# Stepwise substitutions in a minibinder against a human LITAF domain-containing protein

The target is the human LITAF domain-containing protein.

Target sequence: MPVQAVCPYCGNRIITVTTFVPGALTWLLCTTLFLFGYVLGCCFLAFCIRSLMDVKHSCPVCQRELFYYHRL

Starting binder sequence: HFFDFLNSPGFRKLRKKIMKINLKIILEKLEENIEETRNEIADLRAELAEVRRSGGSEMEAEIIESRIRVLEVELPEDEELADFIEFLIDFL

This is the structural model for those sequences.
């Protein structure tokens, strides 16, 4: 979820831009589903679910990473 | 033969047990992460109070508040995911 923040680099009050990155949770669930005989398409659904991905918050002005949230 | 073994009733039961164990491990790690995030929020709130008490700059306080906001927005999604994994474990 985008949040209002102050960028420490440019000093502006901005709303973060979120980027979803496949993380450890994403890969663990995908490999678990694949290894235990589920249809291959089901394991790819893990990459479509935002709740399974890490979130990178960036400043839209200076385009630097402000925060990285690890779900695991 | 190998494909037939993969579809056998005994092997399906074994696969369910192993998947349930893996989900429990993932759930445990996720719950540990949730608790660590709650502790970090508490630590950041304490740091914010110290900055404001000592008369630190408002920009320093706003940066700490921004990090707290990020954690508070993402933590409920982790809590919902933990509940969903618990449901899957019970369903299996």
């Amino acid at each position: 979820m985008p949040v209002q923040a102050v960028c420490p680099y440019c000093g502006n009050r901005i709303i973060t831009v979120t980027t979803f990155v496949p993380g450890a949770l994403t890969w663990l669930l995908c490999t678990t589903l694949f290894l235990f005989g589920y249809v291959l398409g089901c394991c790819f659904l893990a990459f479509c679910i935002r709740s399974l991905m890490d979130v990178k918050h960036s400043c839209p002005v200076c385009q630097r990473e402000l925060f990285y949230y690890h779900r695991l | 033969h190998f494909f037939d073994f993969l579809n056998s009733p005994g092997f399906r039961k074994l696969r369910k047990k192993i998947m349930k164990i893996n989900l429990k491990i993932i759930l445990e790690k996720l719950e540990e992460n949730i608790e660590e995030t709650r502790n970090e929020i508490a630590d950041l709130r304490a740091e914010l109070a110290e900055v404001r008490r000592s008369g630190g700059s408002e920009m320093e306080a706003e940066i700490i508040e921004s990090r707290i906001r990020v954690l508070e927005v993402e933590l409920p999604e982790d809590e919902e995911l933990a509940d969903f994994i618990e449901f899957l474990i019970d369903f299996l």

Every structure and outcome here is computed rather than measured, with each effect judged by comparing predicted interfaces.

## Step 1: E to S at position 74

The starting design serves as the template, the best design so far, and changing E to S at its position 74 gives a slight predicted loss. The substitution removes a negative charge from helix 3 and shortens the side chain. Neither version is placed reliably on the target, so contacts cannot explain the loss. The template keeps E74.

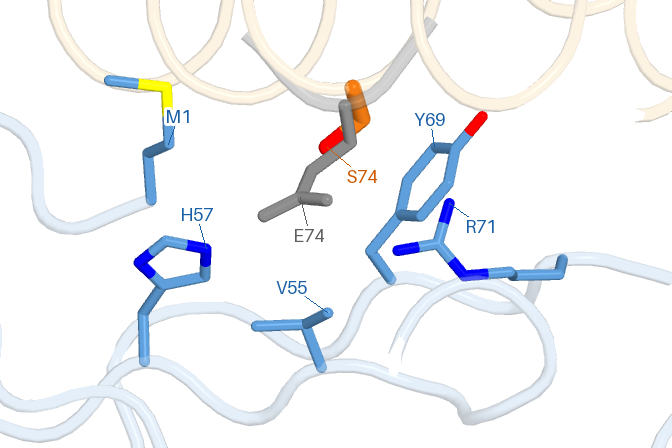
E to S at binder position 74, with the old side chain in gray, the new one in orange and target residues M1, V55, H57, Y69 and R71 in blue. Dashes in these pictures mark polar contacts in a single prediction; the text follows the consensus of the predictions, so the two can differ.

## Step 2: K to A at position 29, V to A at position 73

Substituting K to A at position 29 and V to A at position 73 leaves predicted binding about the same. Alanine suits helices 2 and 3, where these residues sit, but offers little surface to a partner. The binder's placement remains uncertain, and neither substitution is kept.

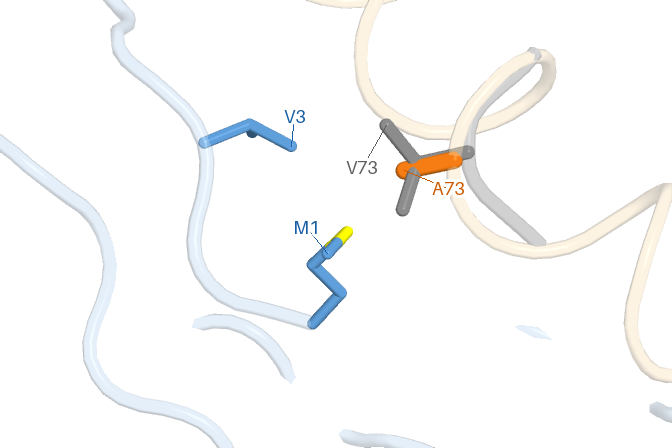
V to A at binder position 73, with target residues M1 and V3.

## Step 3: R to M at position 69

With R to M at position 69, the modelled interaction is essentially unchanged. A long, positive side chain on helix 3 becomes a flexible, nonpolar one, and neither yields a dependable pose. The template keeps its arginine.

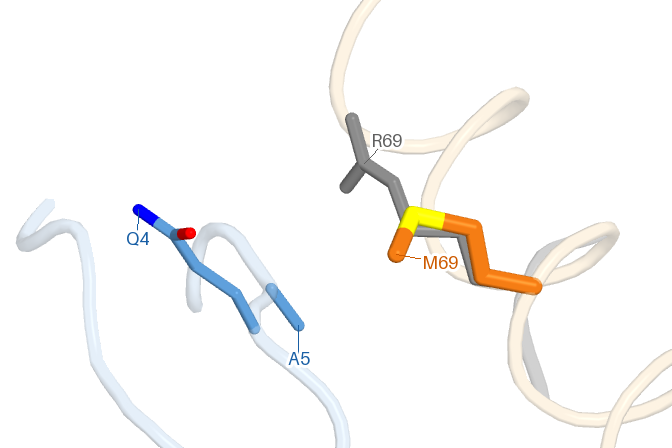
R to M at binder position 69, with target residues Q4 and A5.

## Step 4: L to V at position 30, N to V at position 33

The pair L to V at position 30 and N to V at position 33 brings no appreciable predicted gain or loss. Both put a short, branched, nonpolar side chain on helix 2. There is still no trustworthy interface to inspect, and the template stays as it is.

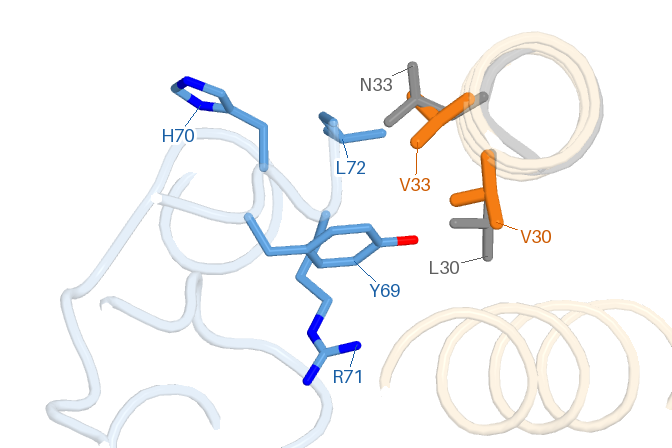
L to V at binder position 30 and N to V at position 33, with target residues Y69, H70, R71 and L72.

## Step 5: S to Y at position 66, E to S at position 77

A binder carrying S to Y at position 66 and E to S at position 77 is predicted to bind about as well as the template. Helix 3 gains an aromatic ring and loses a negative charge without settling into a defined site on the target. Both substitutions are dropped.

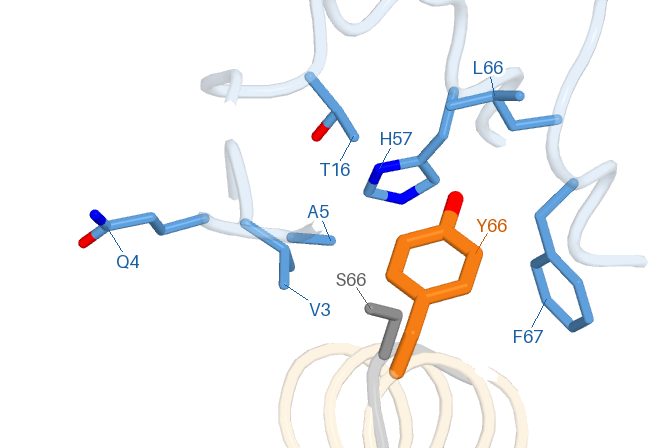
S to Y at binder position 66, with target residues including V3, Q4, A5, H57 and F67.

## Step 6: N to R at position 33, E to F at position 74

When N to R at position 33 is combined with E to F at position 74, the modelled interaction gets weaker. Helix 2 acquires a positive charge, while helix 3 trades an acid for a nonpolar ring. With no reliable contacts on either side of the comparison, the loss cannot be traced to one substitution, and neither is kept.

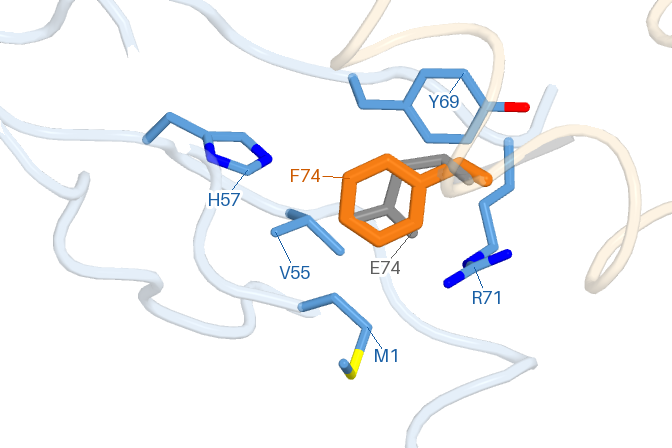
E to F at binder position 74, with target residues M1, V55, H57, Y69 and R71.

## Step 7: V to N at position 70, L to V at position 75

Changing V to N at position 70 and L to V at position 75 produces a predicted loss. Both reduce the nonpolar surface of helix 3, and neither new residue is a strong helix former. Those are only possible causes, since the complex is uncertain before and after. The template is retained.

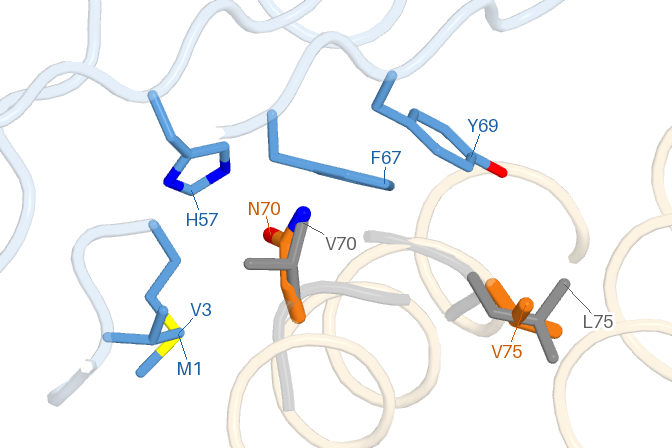
V to N at binder position 70 and L to V at position 75, with target residues M1, V3, H57, F67 and Y69.

## Step 8: R to Q at position 15, N to H at position 22

After R to Q at position 15 and N to H at position 22, predicted binding stays roughly level. These exchanges between polar residues take one positive charge off helix 2 and leave the binder's orientation unresolved. Neither enters the template at this step.

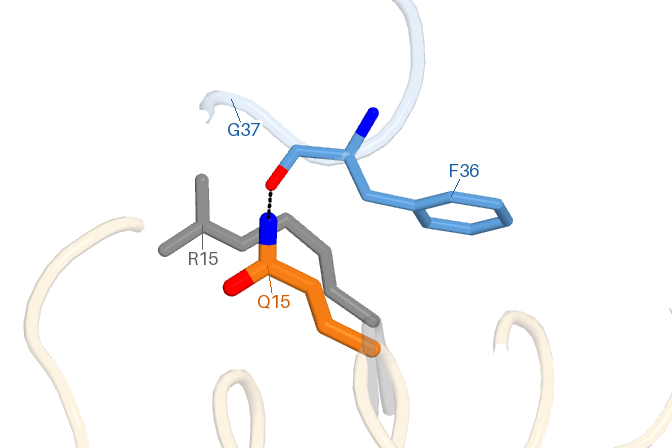
R to Q at binder position 15, with target residues F36 and G37.

## Step 9: M to K at position 19

The substitution M to K at position 19 makes little difference to the modelled interaction. Lysine keeps a long, flexible side chain on helix 2 but adds a charged tip. No convincing pose emerges, so the starting design is still the template.

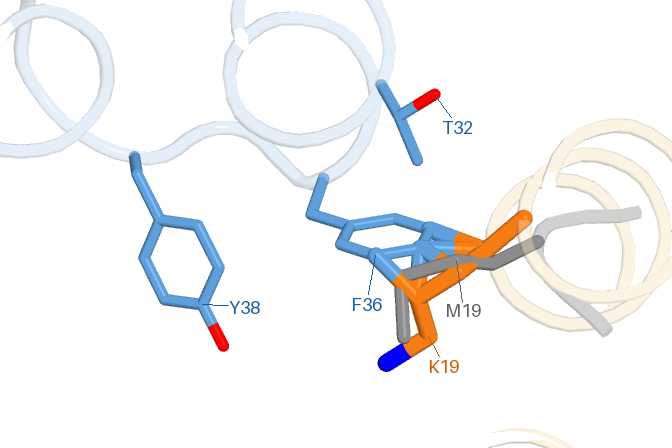
M to K at binder position 19, with target residues T32, F36 and Y38.

## Step 10: E to Y at position 74

Changing E to Y at position 74 gives a slight predicted gain. With glutamate the binder has no settled placement, whereas with tyrosine its contacts can be read. From helix 3, Y74 rests against target V55, H57 and Y69, and forms hydrogen bonds with target H57 and the backbone of target M1.

Tyrosine probably suits this partly polar patch because it combines a broad ring for packing with a hydroxyl for hydrogen bonding. The phenylalanine of step 6 lacks that hydroxyl, although a second substitution clouds the comparison. The Y74 design becomes the template.

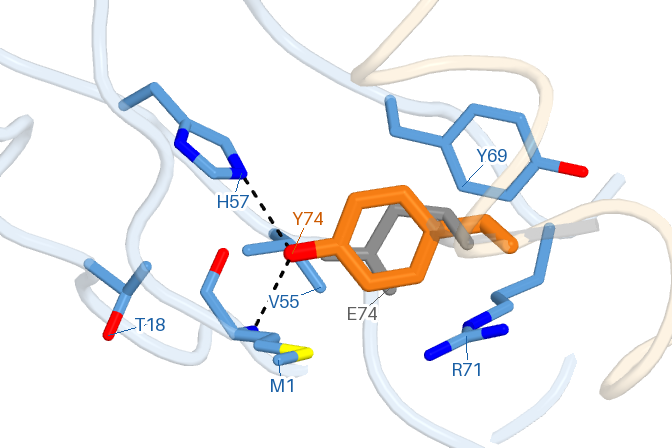
E to Y at binder position 74, with target residues M1, T18, V55, H57, Y69 and R71.

## Step 11: N to H at position 22, Y to E at position 74

With N to H at position 22 and Y to E at position 74, the design is predicted to bind slightly worse. In the template, binder N22 only grazes target T32, while binder Y74 both packs and forms hydrogen bonds. The variant loses its defined pose. Removing the tyrosine is the likelier cause, since it undoes step 10, and the template keeps N22 and Y74.

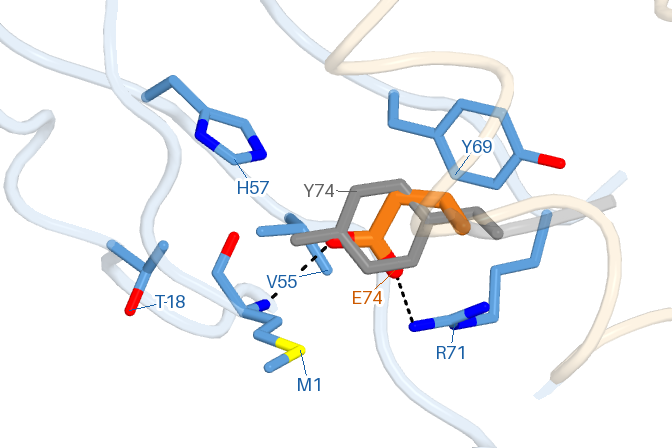
Y to E at binder position 74, with target residues M1, T18, V55, H57, Y69 and R71.

## Step 12: K to L at position 29, T to N at position 37

Together, K to L at position 29 and T to N at position 37 make the modelled interaction stronger. Both sit on helix 2. Binder K29 only brushes target L72, and the leucine makes similarly light contact with target L28 and L72. Binder T37 hardly reaches target Y69, whereas N37 forms a hydrogen bond with it.

The amide of asparagine reaches farther than the hydroxyl of threonine, and leucine may suit nonpolar neighbours better than lysine does. This step alone cannot separate the two effects. Both substitutions pass into the template.

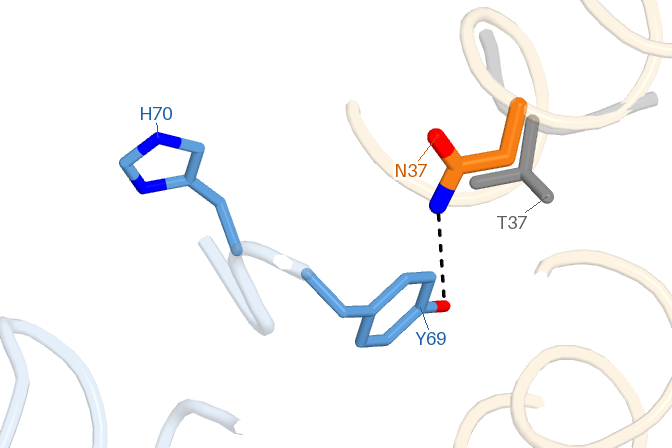
T to N at binder position 37, with target residues Y69 and H70.

## Step 13: K to V at position 16, M to Y at position 59

Introducing K to V at position 16 and M to Y at position 59 leaves predicted binding much as it is. On helix 2, K16 has no lasting target contact, and V16 just skims target F36. On helix 3, Y59 preserves methionine's packing against target V6 and adds a hydrogen bond to the backbone of target P8.

Elsewhere, binder L23 gains packing against target T32, but binder I63 loses its packing against target P8, and binder R69 comes close to the similarly positive target R13. The benefits and costs may cancel. The template does not change.

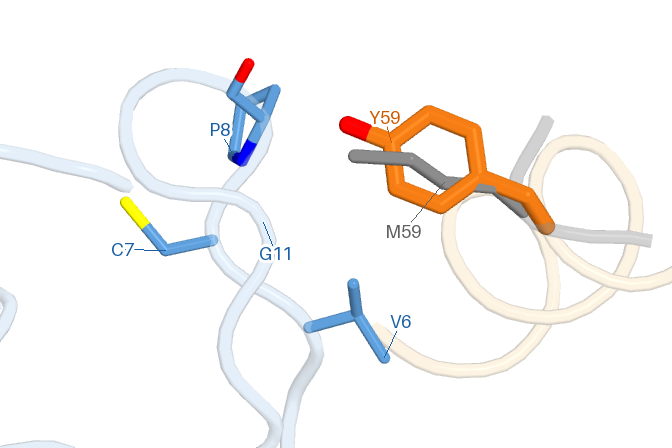
M to Y at binder position 59, with target residues V6, C7, P8 and G11.

## Step 14: Y to T at position 74

On its own, Y to T at position 74 causes a large predicted loss. The template's tyrosine engages target M1, V55, H57 and Y69, but with threonine the binder can no longer be placed with confidence. Threonine also has a hydroxyl, so that group alone seems insufficient without the ring's reach and packing surface. Y74 stays.

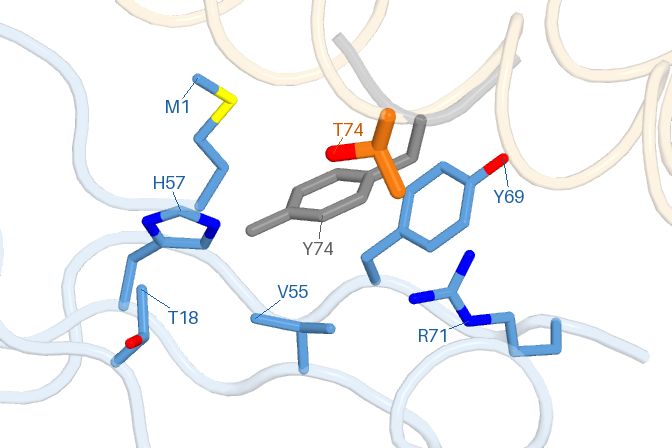
Y to T at binder position 74, with target residues M1, T18, V55, H57, Y69 and R71.

## Step 15: L to K at position 29

Reverting L to K at position 29 makes the modelled interaction slightly weaker. The faint contact with target L28 disappears, while that with target L72 remains. New packing elsewhere, of binder M19, N22 and V73 against target Y38, F36 and V3 respectively, does not prevent the loss, so the contacts explain it poorly.

This step isolates a small predicted benefit from the leucine, and suggests that binder N37 supplies the rest of the gain in step 12. The template keeps its L29.

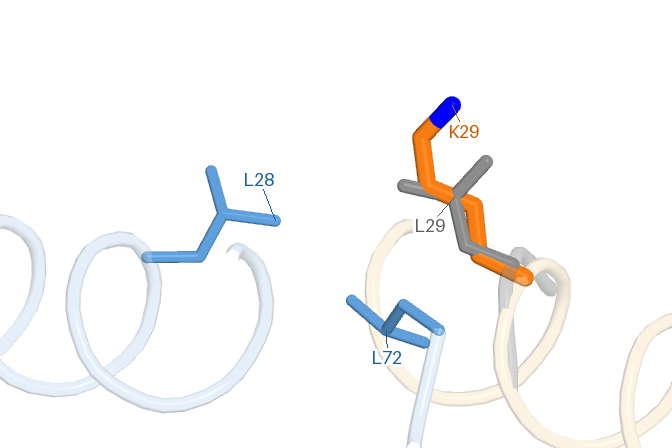
L to K at binder position 29, with target residues L28 and L72.

## Step 16: R to Q at position 15, L to K at position 30

The design with R to Q at position 15 and L to K at position 30 is predicted to bind better. On helix 2, Q15 lies against target F36 just as the arginine does. Binder K30 retains leucine's packing against target L72 and adds a hydrogen bond to the backbone of target R71, while binder N33 loses its own bond to that backbone.

Lysine can pack with its carbon chain and donate a hydrogen bond from its tip, which may suit this end of the target chain. Neither substitution is tested alone, however, so the credit belongs to the pair. Both are carried forward.

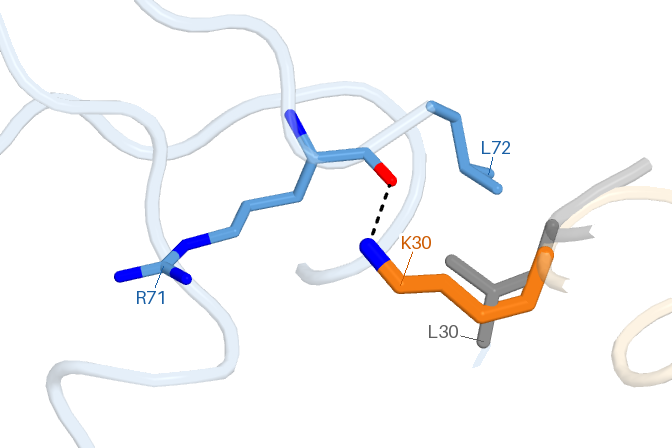
L to K at binder position 30, with target residues R71 and L72.

## Step 17: N to D at position 33, N to M at position 37

Substituting N to D at position 33 and N to M at position 37 makes the modelled interaction far weaker. In the template, N33 bonds to the backbone of target H70 and packs against target L72, while binder N37 both bonds to and packs against target Y69. The variant has no dependable pose.

The side chain of asparagine can donate hydrogen bonds, which those of charged aspartate and methionine cannot. Losing that ability on helix 2 is a plausible cause, though either substitution could dominate. Both asparagines stay.

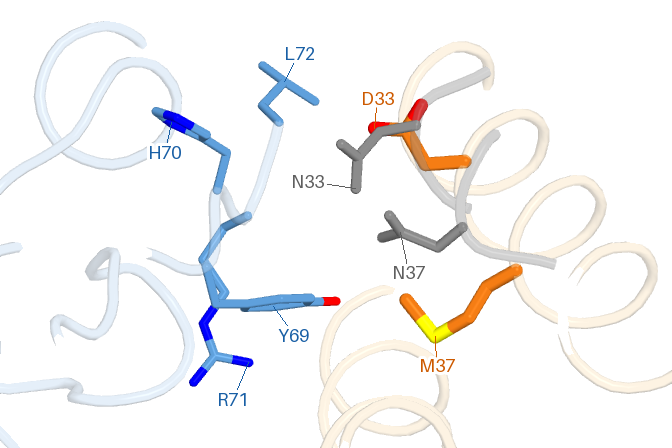
N to D at binder position 33 and N to M at position 37, with target residues Y69, H70, R71 and L72.

## Step 18: N to W at position 33

Changing N to W at position 33 results in a predicted loss. Locally, tryptophan keeps asparagine's contacts with the target's H70 backbone and L72, adds a hydrogen bond to the backbone of target R71, and packs against target H70 and R71.

Farther away, binder Q15 and I18 lose their packing against target F36, as binder N37 does against target Y69. Target Y38 instead gains packing from binder L6 and F11 and a hydrogen bond from binder Q15. The bulky ring may shift helix 2, so that a richer local fit comes at the expense of the wider interface. The template keeps N33.

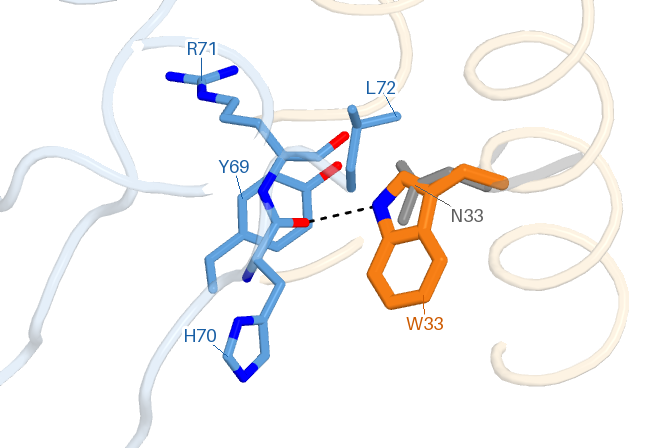
N to W at binder position 33, with target residues Y69, H70, R71 and L72.

## The resulting design

The best design is the template from step 16. It carries R to Q at position 15, K to L at position 29, L to K at position 30, T to N at position 37 and E to Y at position 74. It is predicted to bind far better than the start, with moderate confidence in the modelled interface.

Final binder sequence: HFFDFLNSPGFRKLQKKIMKINLKIILELKEENIEENRNEIADLRAELAEVRRSGGSEMEAEIIESRIRVLEVYLPEDEELADFIEFLIDFL

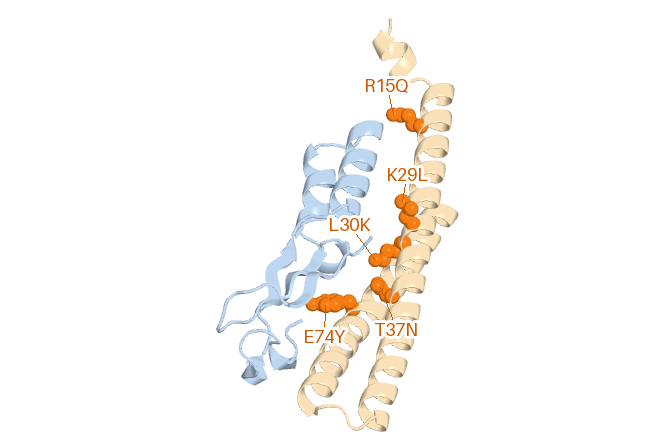
The whole final complex, with the target in pale blue, the binder in pale orange and the side chains that differ from the start as orange spheres.

## What this target wants from a binder

The predictions most clearly favour tyrosine at binder position 74, where it packs against the target's strand residues V55, H57 and Y69 and bonds to H57 and the M1 backbone. Along the same helix, the nonpolar binder residues I63, V70, L71, V73 and L81 supply packing. Acidic residues form salt bridges, binder E62 with target R13 and binder E77 and D78 with target R71, though none of these supporting contacts is tested alone.

On helix 2, the predictions favour hydrogen bond donors at positions 30, 33 and 37, here a lysine and two asparagines, facing target Y69 and the backbone of target H70 and R71. Leucine is slightly preferred to lysine at binder position 29. Binder Q15, I18, M19 and I26 offer packing surface to the largely nonpolar patch of target L28, L29, T32, F36 and Y38.

The predictions argue against small or acidic residues at binder position 74, tryptophan at position 33, and aspartate at 33 combined with methionine at 37. Added contacts are not favoured in themselves, because a side chain that gains them locally can cost the binder packing elsewhere.